# Side-chain substitutions in a nanobody directed at a MerR-type domain

An aspartate lies close to a loop tyrosine and a helical patch of leucine and isoleucines on the target, an HTH merR-type domain-containing protein from Actinomycetes. The binder is a 114-residue nanobody, with binding loops CDR1 to CDR3, numbered sequentially rather than by an antibody scheme. All structures and binding effects here are computed and await experimental confirmation.

Target sequence: MDANYFDLSDDTPVYVISVAAQLSGLHPQTLRQYDRLGLVCPGRTAGRGRLYSTRDIIQLREVQRLSQEEGINLAGIKRILELENEALRLREEVHRLRAEMQMVRALIRYELPPGA

Starting nanobody: QVQLVESGGGLVQAEGSLRLSCLVSGDIFSRSILGWYRQAPGKQREFVARIFFNDITEYADSVRGRFTISKDNSKKTLYLQMGSLQPEDTAVYYCRLLRLPGYWGQGTQVTVSS

Backbone model:
Amino acid sequence: MDANYFDLSDDTPVYVISVAAQLSGLHPQTLRQYDRLGLVCPGRTAGRGRLYSTRDIIQLREVQRLSQEEGINLAGIKRILELENEALRLREEVHRLRAEMQMVRALIRYELPPGA
Amino acid sequence: QVQLVESGGGLVQAEGSLRLSCLVSGDIFSRSILGWYRQAPGKQREFVARIFFNDITEYADSVRGRFTISKDNSKKTLYLQMGSLQPEDTAVYYCRLLRLPGYWGQGTQVTVSS
């Protein structure tokens, strides 16, 4: 799998707030509140206002789940999301480093006699 | 420990049909956004279809009207019914579970002959 464009379609802001509300099962005012609180912050496009990505919709649902099902306050949820984003970044770095190591190993294997 | 296993790919003649399946292991199926993506040789991977928490579906323009995404929560299985297949649909098709962290299957080859 080529890692140059890790699913950029999920990060592309494409949904206006009314559609994002429908897709997430939340009221538009909740989406605005989450943006104001820094929990889920959509992009902006000149003349179009807030645009949400698929990743934003995933995050909206996670905030709702943590609040309603686990009873975590919004400050705690914000910290959880920050930690999850850092974990994702670290996993991507591990994937990148493993791909580089496989490339290096292939070059070494090519230059060594069999059984080395 | 989430695994996604695609099946149902193969060789099919133009205008034919195939049904792809993706079995998801683990407890995260029912609350996830699920999707199908594809990658043709020499091209970037592209979105095909997705299904949201509340069963709302979305399709790439190139497949709308020909492909149907669905899921069975009891079997933890995502489906892609592909009809009116054309050679341009030839690609490796990937199942994806859209969450943080996200998960990908290893892919299943679909080849459409003319």

Each mutant is built on, and compared with, the best design so far, called the incumbent. All substitutions are in the binder and come in pairs, so neither member alone can be assigned an outcome.

## 1. R50A+R96S

If R50A+R96S is introduced, the predicted verdict for binding is impairment. Binder R50 (CDR2) and R96 (CDR3) both form salt bridges with target D10, and R50 also hydrogen-bonds to target Y15 and T54. The mutant cannot be placed reliably, plausibly because short, neutral side chains leave the aspartate without these partners.

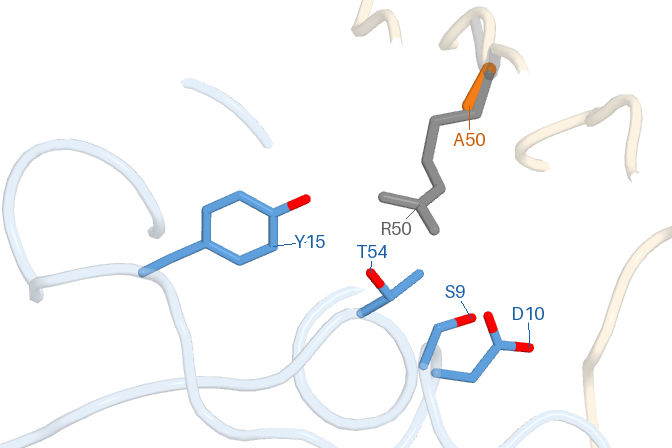
R50A laid onto the earlier design's pose near target D10, Y15 and T54, with the old side chain gray, the new one orange and target residues blue. In every panel, a dashed line is a polar contact in that particular model; only those that persist from model to model count as bonds in the text.

## 2. I33E+N54E

According to the model, I33E+N54E likely diminishes binding greatly. Binder I33 (CDR1) rests against target I57 and I58, while N54 (CDR2) hydrogen-bonds to the backbone of target Q22. No dependable pose emerges, perhaps because burying a carboxylate against isoleucines is costly.

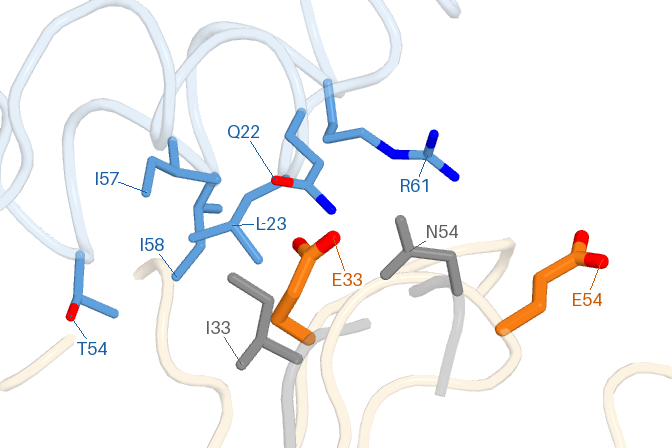
I33E+N54E with target Q22, L23, I57 and I58.

## 3. S30T+P101Y

The binder is changed by S30T+P101Y, and predicted binding is enhanced. Position 30 (CDR1) makes no lasting contact either way. In CDR3, P101 has none, but Y101 lies against target Y5, L88 and R91. Binder F53 also gains target I57, and the binder's L100 backbone hydrogen-bonds to target R55. The larger interface may explain the gain, and this mutant becomes the incumbent.

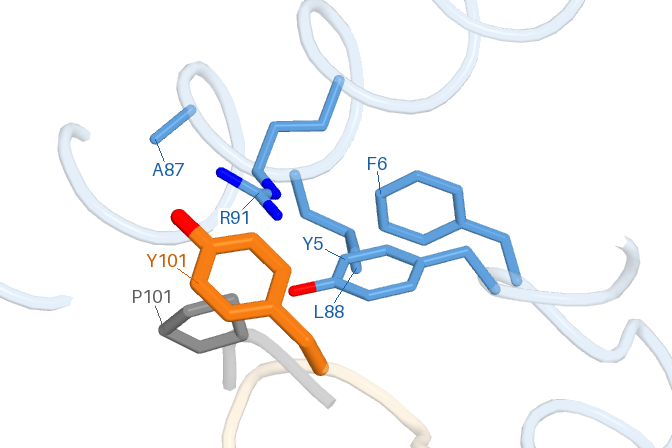
P101Y with target Y5, L88 and R91.

## 4. I33L+L98I

The computed effect of I33L+L98I is reduced target engagement. Position 33 keeps target T54 and I58 but loses I57, as does binder F53. Position 98 (CDR3) keeps target D10 and I58 but loses T54. These substitutions only move a branch point, suggesting that shape matters here as well as hydrophobicity.

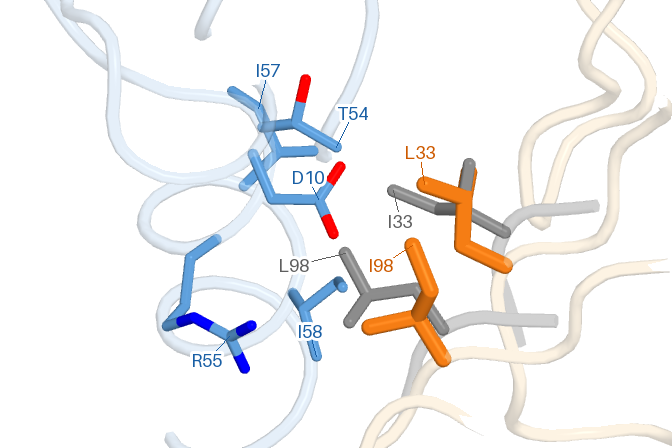
I33L+L98I with target D10, T54, I57 and I58.

## 5. R50Y+L100F

When R50Y+L100F is modeled, the complex is strongly destabilized. In the incumbent, R50 hydrogen-bonds to target Y15, and L100 (CDR3) touches target E84 while its backbone bonds to target R55. The mutant's placement is uncertain; either rigid ring might fit poorly where an aliphatic chain sat.

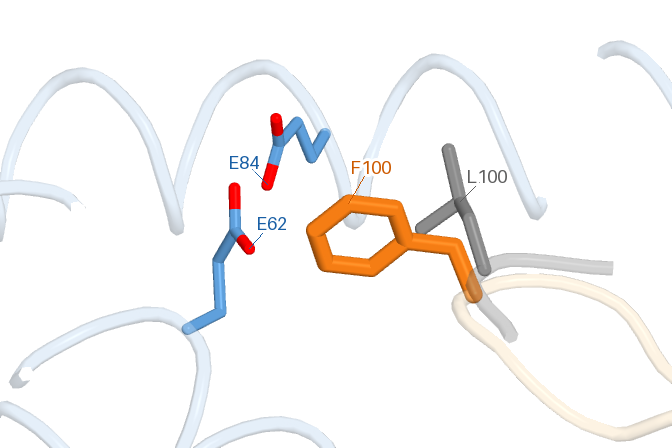
L100F with target E62 and E84.

## 6. F52W+G102W

The F52W+G102W mutant is predicted to bind more weakly than the incumbent. In CDR2, W52 adds target Y15 and T54 to the L23 and I57 contacts of F52. In CDR3, G102 only grazes target Y5, whereas W102 hydrogen-bonds to target D10 and touches target R55. However, the pose moves: binder I33 loses target T54 and I57, and F53 also loses that isoleucine. The added bulk seems to come at the expense of existing packing.

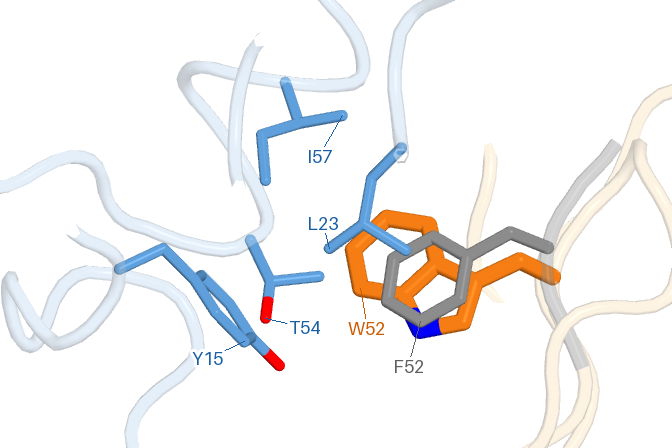
F52W with target Y15, L23, T54 and I57.

## 7. R50T+I56Y

If R50T+I56Y is introduced, binding is expected to suffer. T50 loses the hydrogen bond to target Y15, probably for lack of reach, while Y56 (CDR2) covers target Q22 and L23 as isoleucine does. The nanobody repositions, and its I33 and F52 both leave target I57.

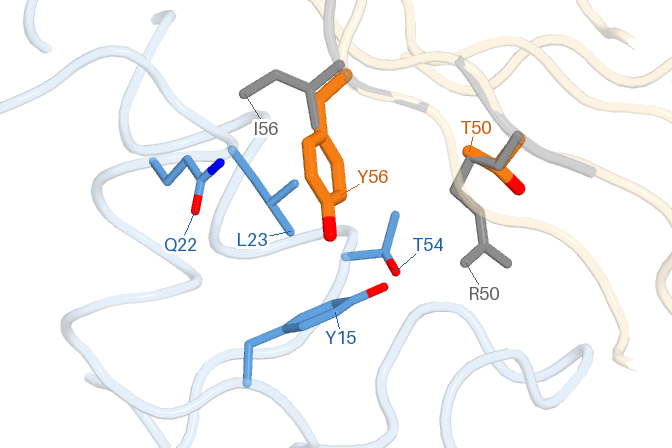
R50T+I56Y with target Y15, Q22, L23 and T54.

## 8. I33P+N54L

The model indicates that I33P+N54L likely weakens binding severely, and it finds no convincing pose. Proline replaces the isoleucine that meets target T54, I57 and I58, and may distort CDR1. Leucine cannot reproduce the side-chain hydrogen bonding of N54, whose partner is the target Q22 backbone.

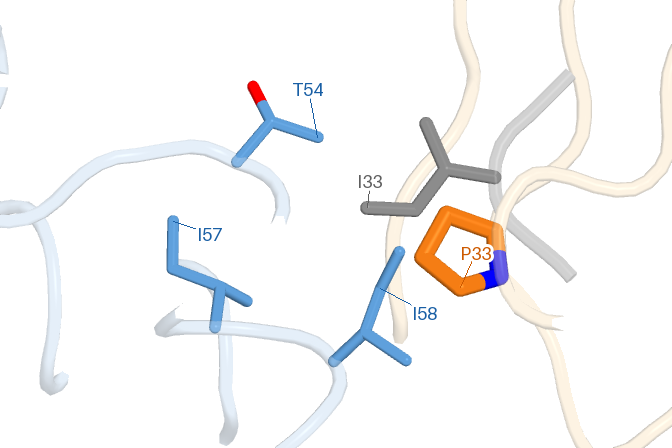
I33P with target T54, I57 and I58.

## 9. I56R+G102L

The binder is changed by I56R+G102L, and the prediction is impaired binding. R56 still lies along target Q22 and L23, and L102 merely brushes target Y5, D7 and D10. Binder I33 loses target T54 and I57, and R50 loses its bond to target Y15, so the cost may arise away from the substituted positions.

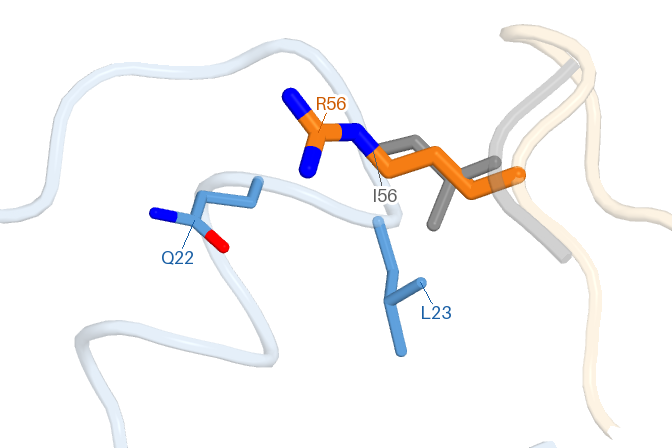
I56R with target Q22 and L23.

## 10. R99S+Y101R

With R99S+Y101R, computed target engagement is comparable to that of the incumbent, which stays. S99 (CDR3) removes a positive charge near target R65 and lightly touches target R55 and I58. R101 gives up the tyrosine's contacts with target Y5, L88 and R91. Relieved repulsion may offset lost packing, or both may matter little.

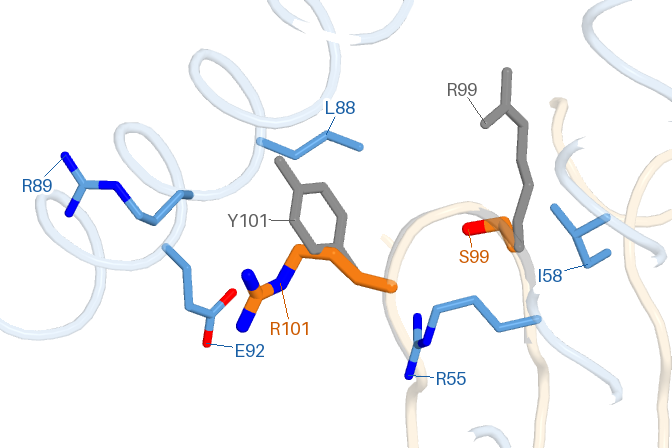
R99S+Y101R with target R55, I58 and L88, the old binder laid onto the new pose.

## 11. R50P+Y101F

When R50P+Y101F is modeled, the complex is greatly destabilized and has no well-defined arrangement. F101 keeps the ring that meets target Y5, L88 and R91, losing only a hydroxyl. P50 is the likelier culprit, since it cannot donate a hydrogen bond to target Y15 and may disturb its own strand.

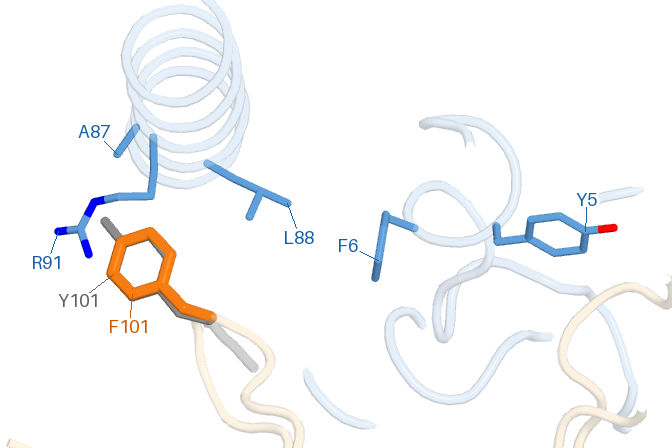
Y101F with target Y5, L88 and R91.

## 12. F53K+L100I

The F53K+L100I mutant is predicted to bind far more weakly than the incumbent, with no trustworthy pose. Binder F53 (CDR2) lies against target I57 and R61, so lysine would trade an aromatic face for a positive charge beside an arginine. I100 could also alter the packing at target E84 and the backbone bond to target R55.

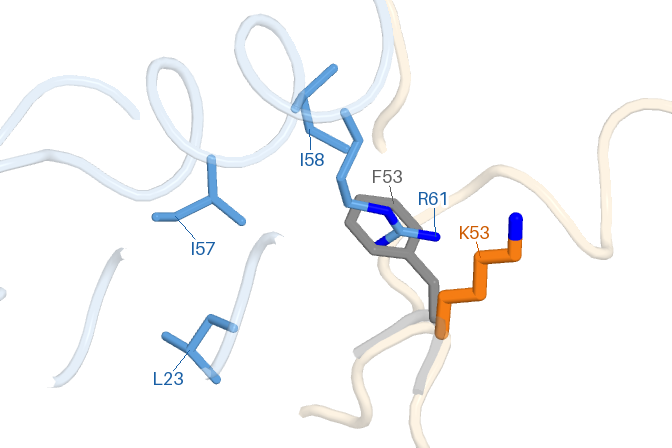
F53K with target L23, I57, I58 and R61.

## 13. L98P+R99T

If L98P+R99T is introduced, the computed verdict is weaker binding. P98 keeps target D10 but loses T54 and I58. T99 sheds the charge near target R65, touches target I58 and takes over the backbone bond to target R55 from binder L100. The pose changes, with binder Y37 reaching target L8. Proline may reshape CDR3 in a way these gains do not repay.

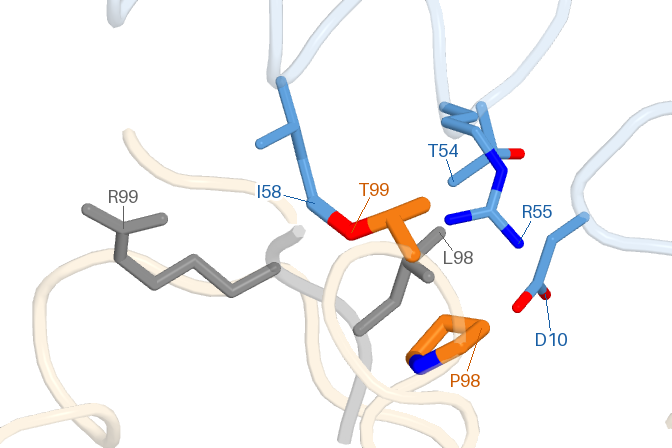
L98P+R99T with target D10, T54, R55 and I58, the old binder laid onto the new pose.

## 14. N54I+Y103M

From what the model says, N54I+Y103M likely diminishes binding. I54 gives up the hydrogen bond to the target Q22 backbone and only skims target Q22, G25 and R61. Position 103 (CDR3) has no persistent contact in either form. A branched side chain may suit position 54 poorly, though an indirect effect of M103 is possible.

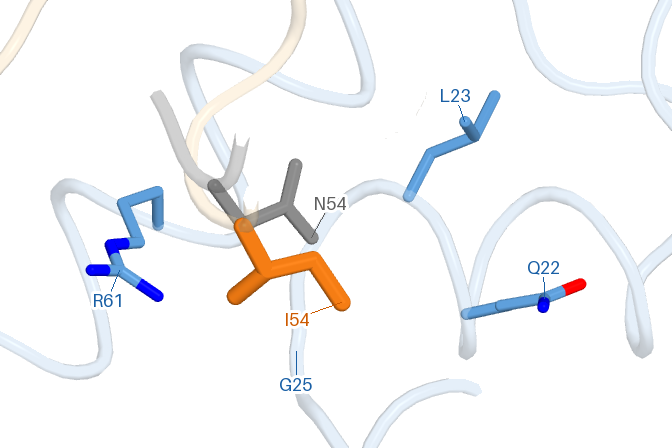
N54I with target Q22, L23, G25 and R61.

## 15. R99H+G102S

The binder is changed by R99H+G102S, and the expected result is enhanced binding. The largely neutral H99 rests against target E62, replacing an arginine near target R65, which plausibly eases repulsion. S102 lightly touches target A3, N4 and Y5. Binder R50 switches its hydrogen bond from target Y15 to T54, while I33 loses that threonine. This mutant becomes the incumbent.

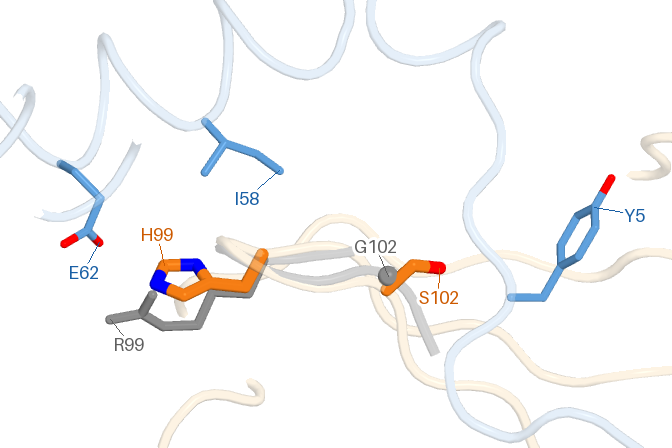
R99H+G102S with target Y5, I58 and E62.

## 16. I28L+N54G

The predicted effect of I28L+N54G is improved target engagement. Position 28 (CDR1) has no stable contact before or after, and G54 forfeits the bond to target Q22. However, binder F53 gains a backbone-to-backbone hydrogen bond with target L23 and contact with target S24. Binder R50 returns from target T54 to Y15, against which binder E58 no longer packs. Glycine may let CDR2 settle closer than larger residues allow. This mutant becomes the incumbent.

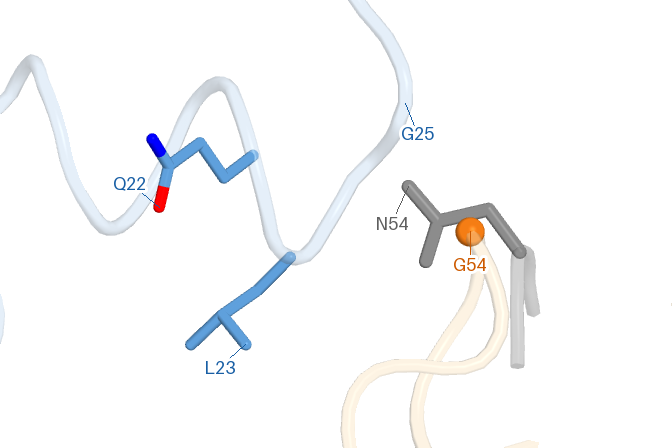
N54G with target Q22, L23 and G25.

## 17. R31P+I56L

When R31P+I56L is modeled, the complex is destabilized. Binder R31 (CDR1) forms a salt bridge with target E62 and lies against target R65 despite their like charges; P31 only grazes target I58. L56 retains target Q22 and L23. Binder E58 regains packing with target Y15, but H99 loses target E62, so disengagement from that glutamate is a plausible cause.

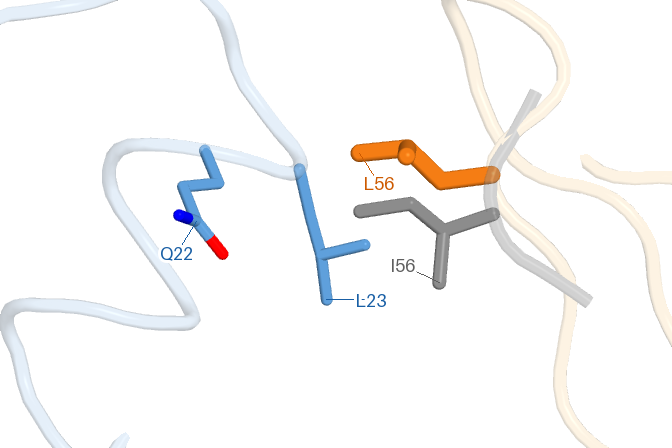
I56L with target Q22 and L23.

## 18. R96L+S102D

The R96L+S102D mutant is predicted to bind more weakly than the incumbent. L96 loses the salt bridge to target D10. D102 pairs with target R55 but also brings negative charge near that aspartate. Binder R50 leaves target Y15 for D10 and T54, and I33 regains the threonine, while F53 loses target S24 and the backbone bond to target L23. The new salt bridges apparently fail to compensate.

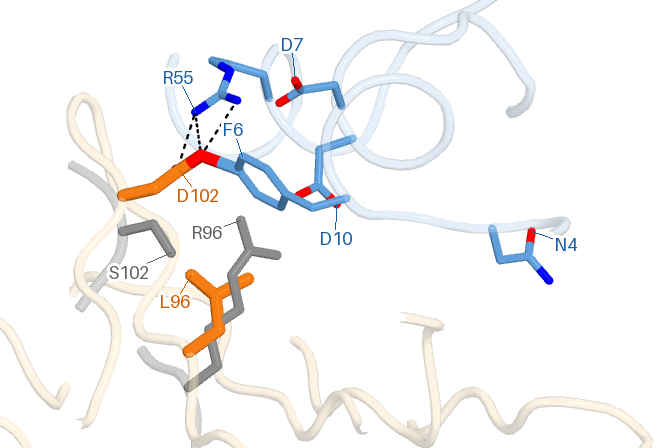
R96L+S102D with target N4, D7, D10 and R55.

## What the target favors

The best design is mutant 16, carrying I28L+S30T+N54G+R99H+P101Y+G102S. It is predicted to bind far better than the starting nanobody, with moderate confidence in the interface.

Final nanobody: QVQLVESGGGLVQAEGSLRLSCLVSGDLFTRSILGWYRQAPGKQREFVARIFFGDITEYADSVRGRFTISKDNSKKTLYLQMGSLQPEDTAVYYCRLLHLYSYWGQGTQVTVSS

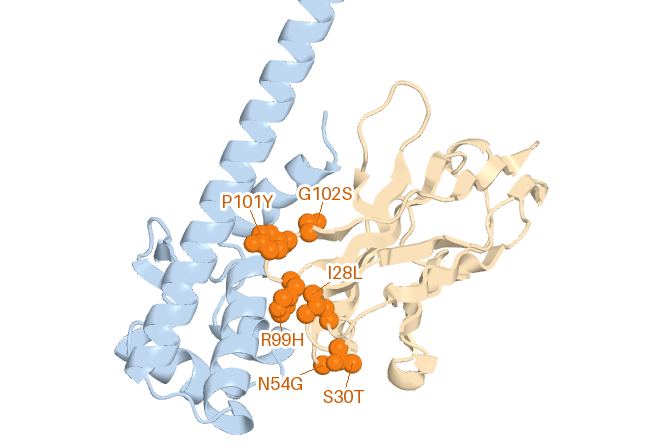
The final complex, with the target pale blue, the binder pale orange and side chains that differ from the start as orange spheres.

The predictions favor a hydrophobic center: binder I33 and an aromatic F53 against target I57 and I58, F52 and I56 against target L23, and glycine at binder position 54. Around it they favor long, basic side chains, with R96 at target D10, R50 at target Y15 and R31 at target E62. In CDR3 they favor leucines at 98 and 100, histidine at 99 and a small residue at 102. Y101 extends the interface to target L88 and R91, although its necessity is unproven.

With the caveat that every substitution has a partner, the predictions argue against replacing R50 or R96, charging the hydrophobic center, enlarging positions 52, 54 or 102, and introducing proline at contact positions. Even exchanges of leucine and isoleucine at the interface deserve caution.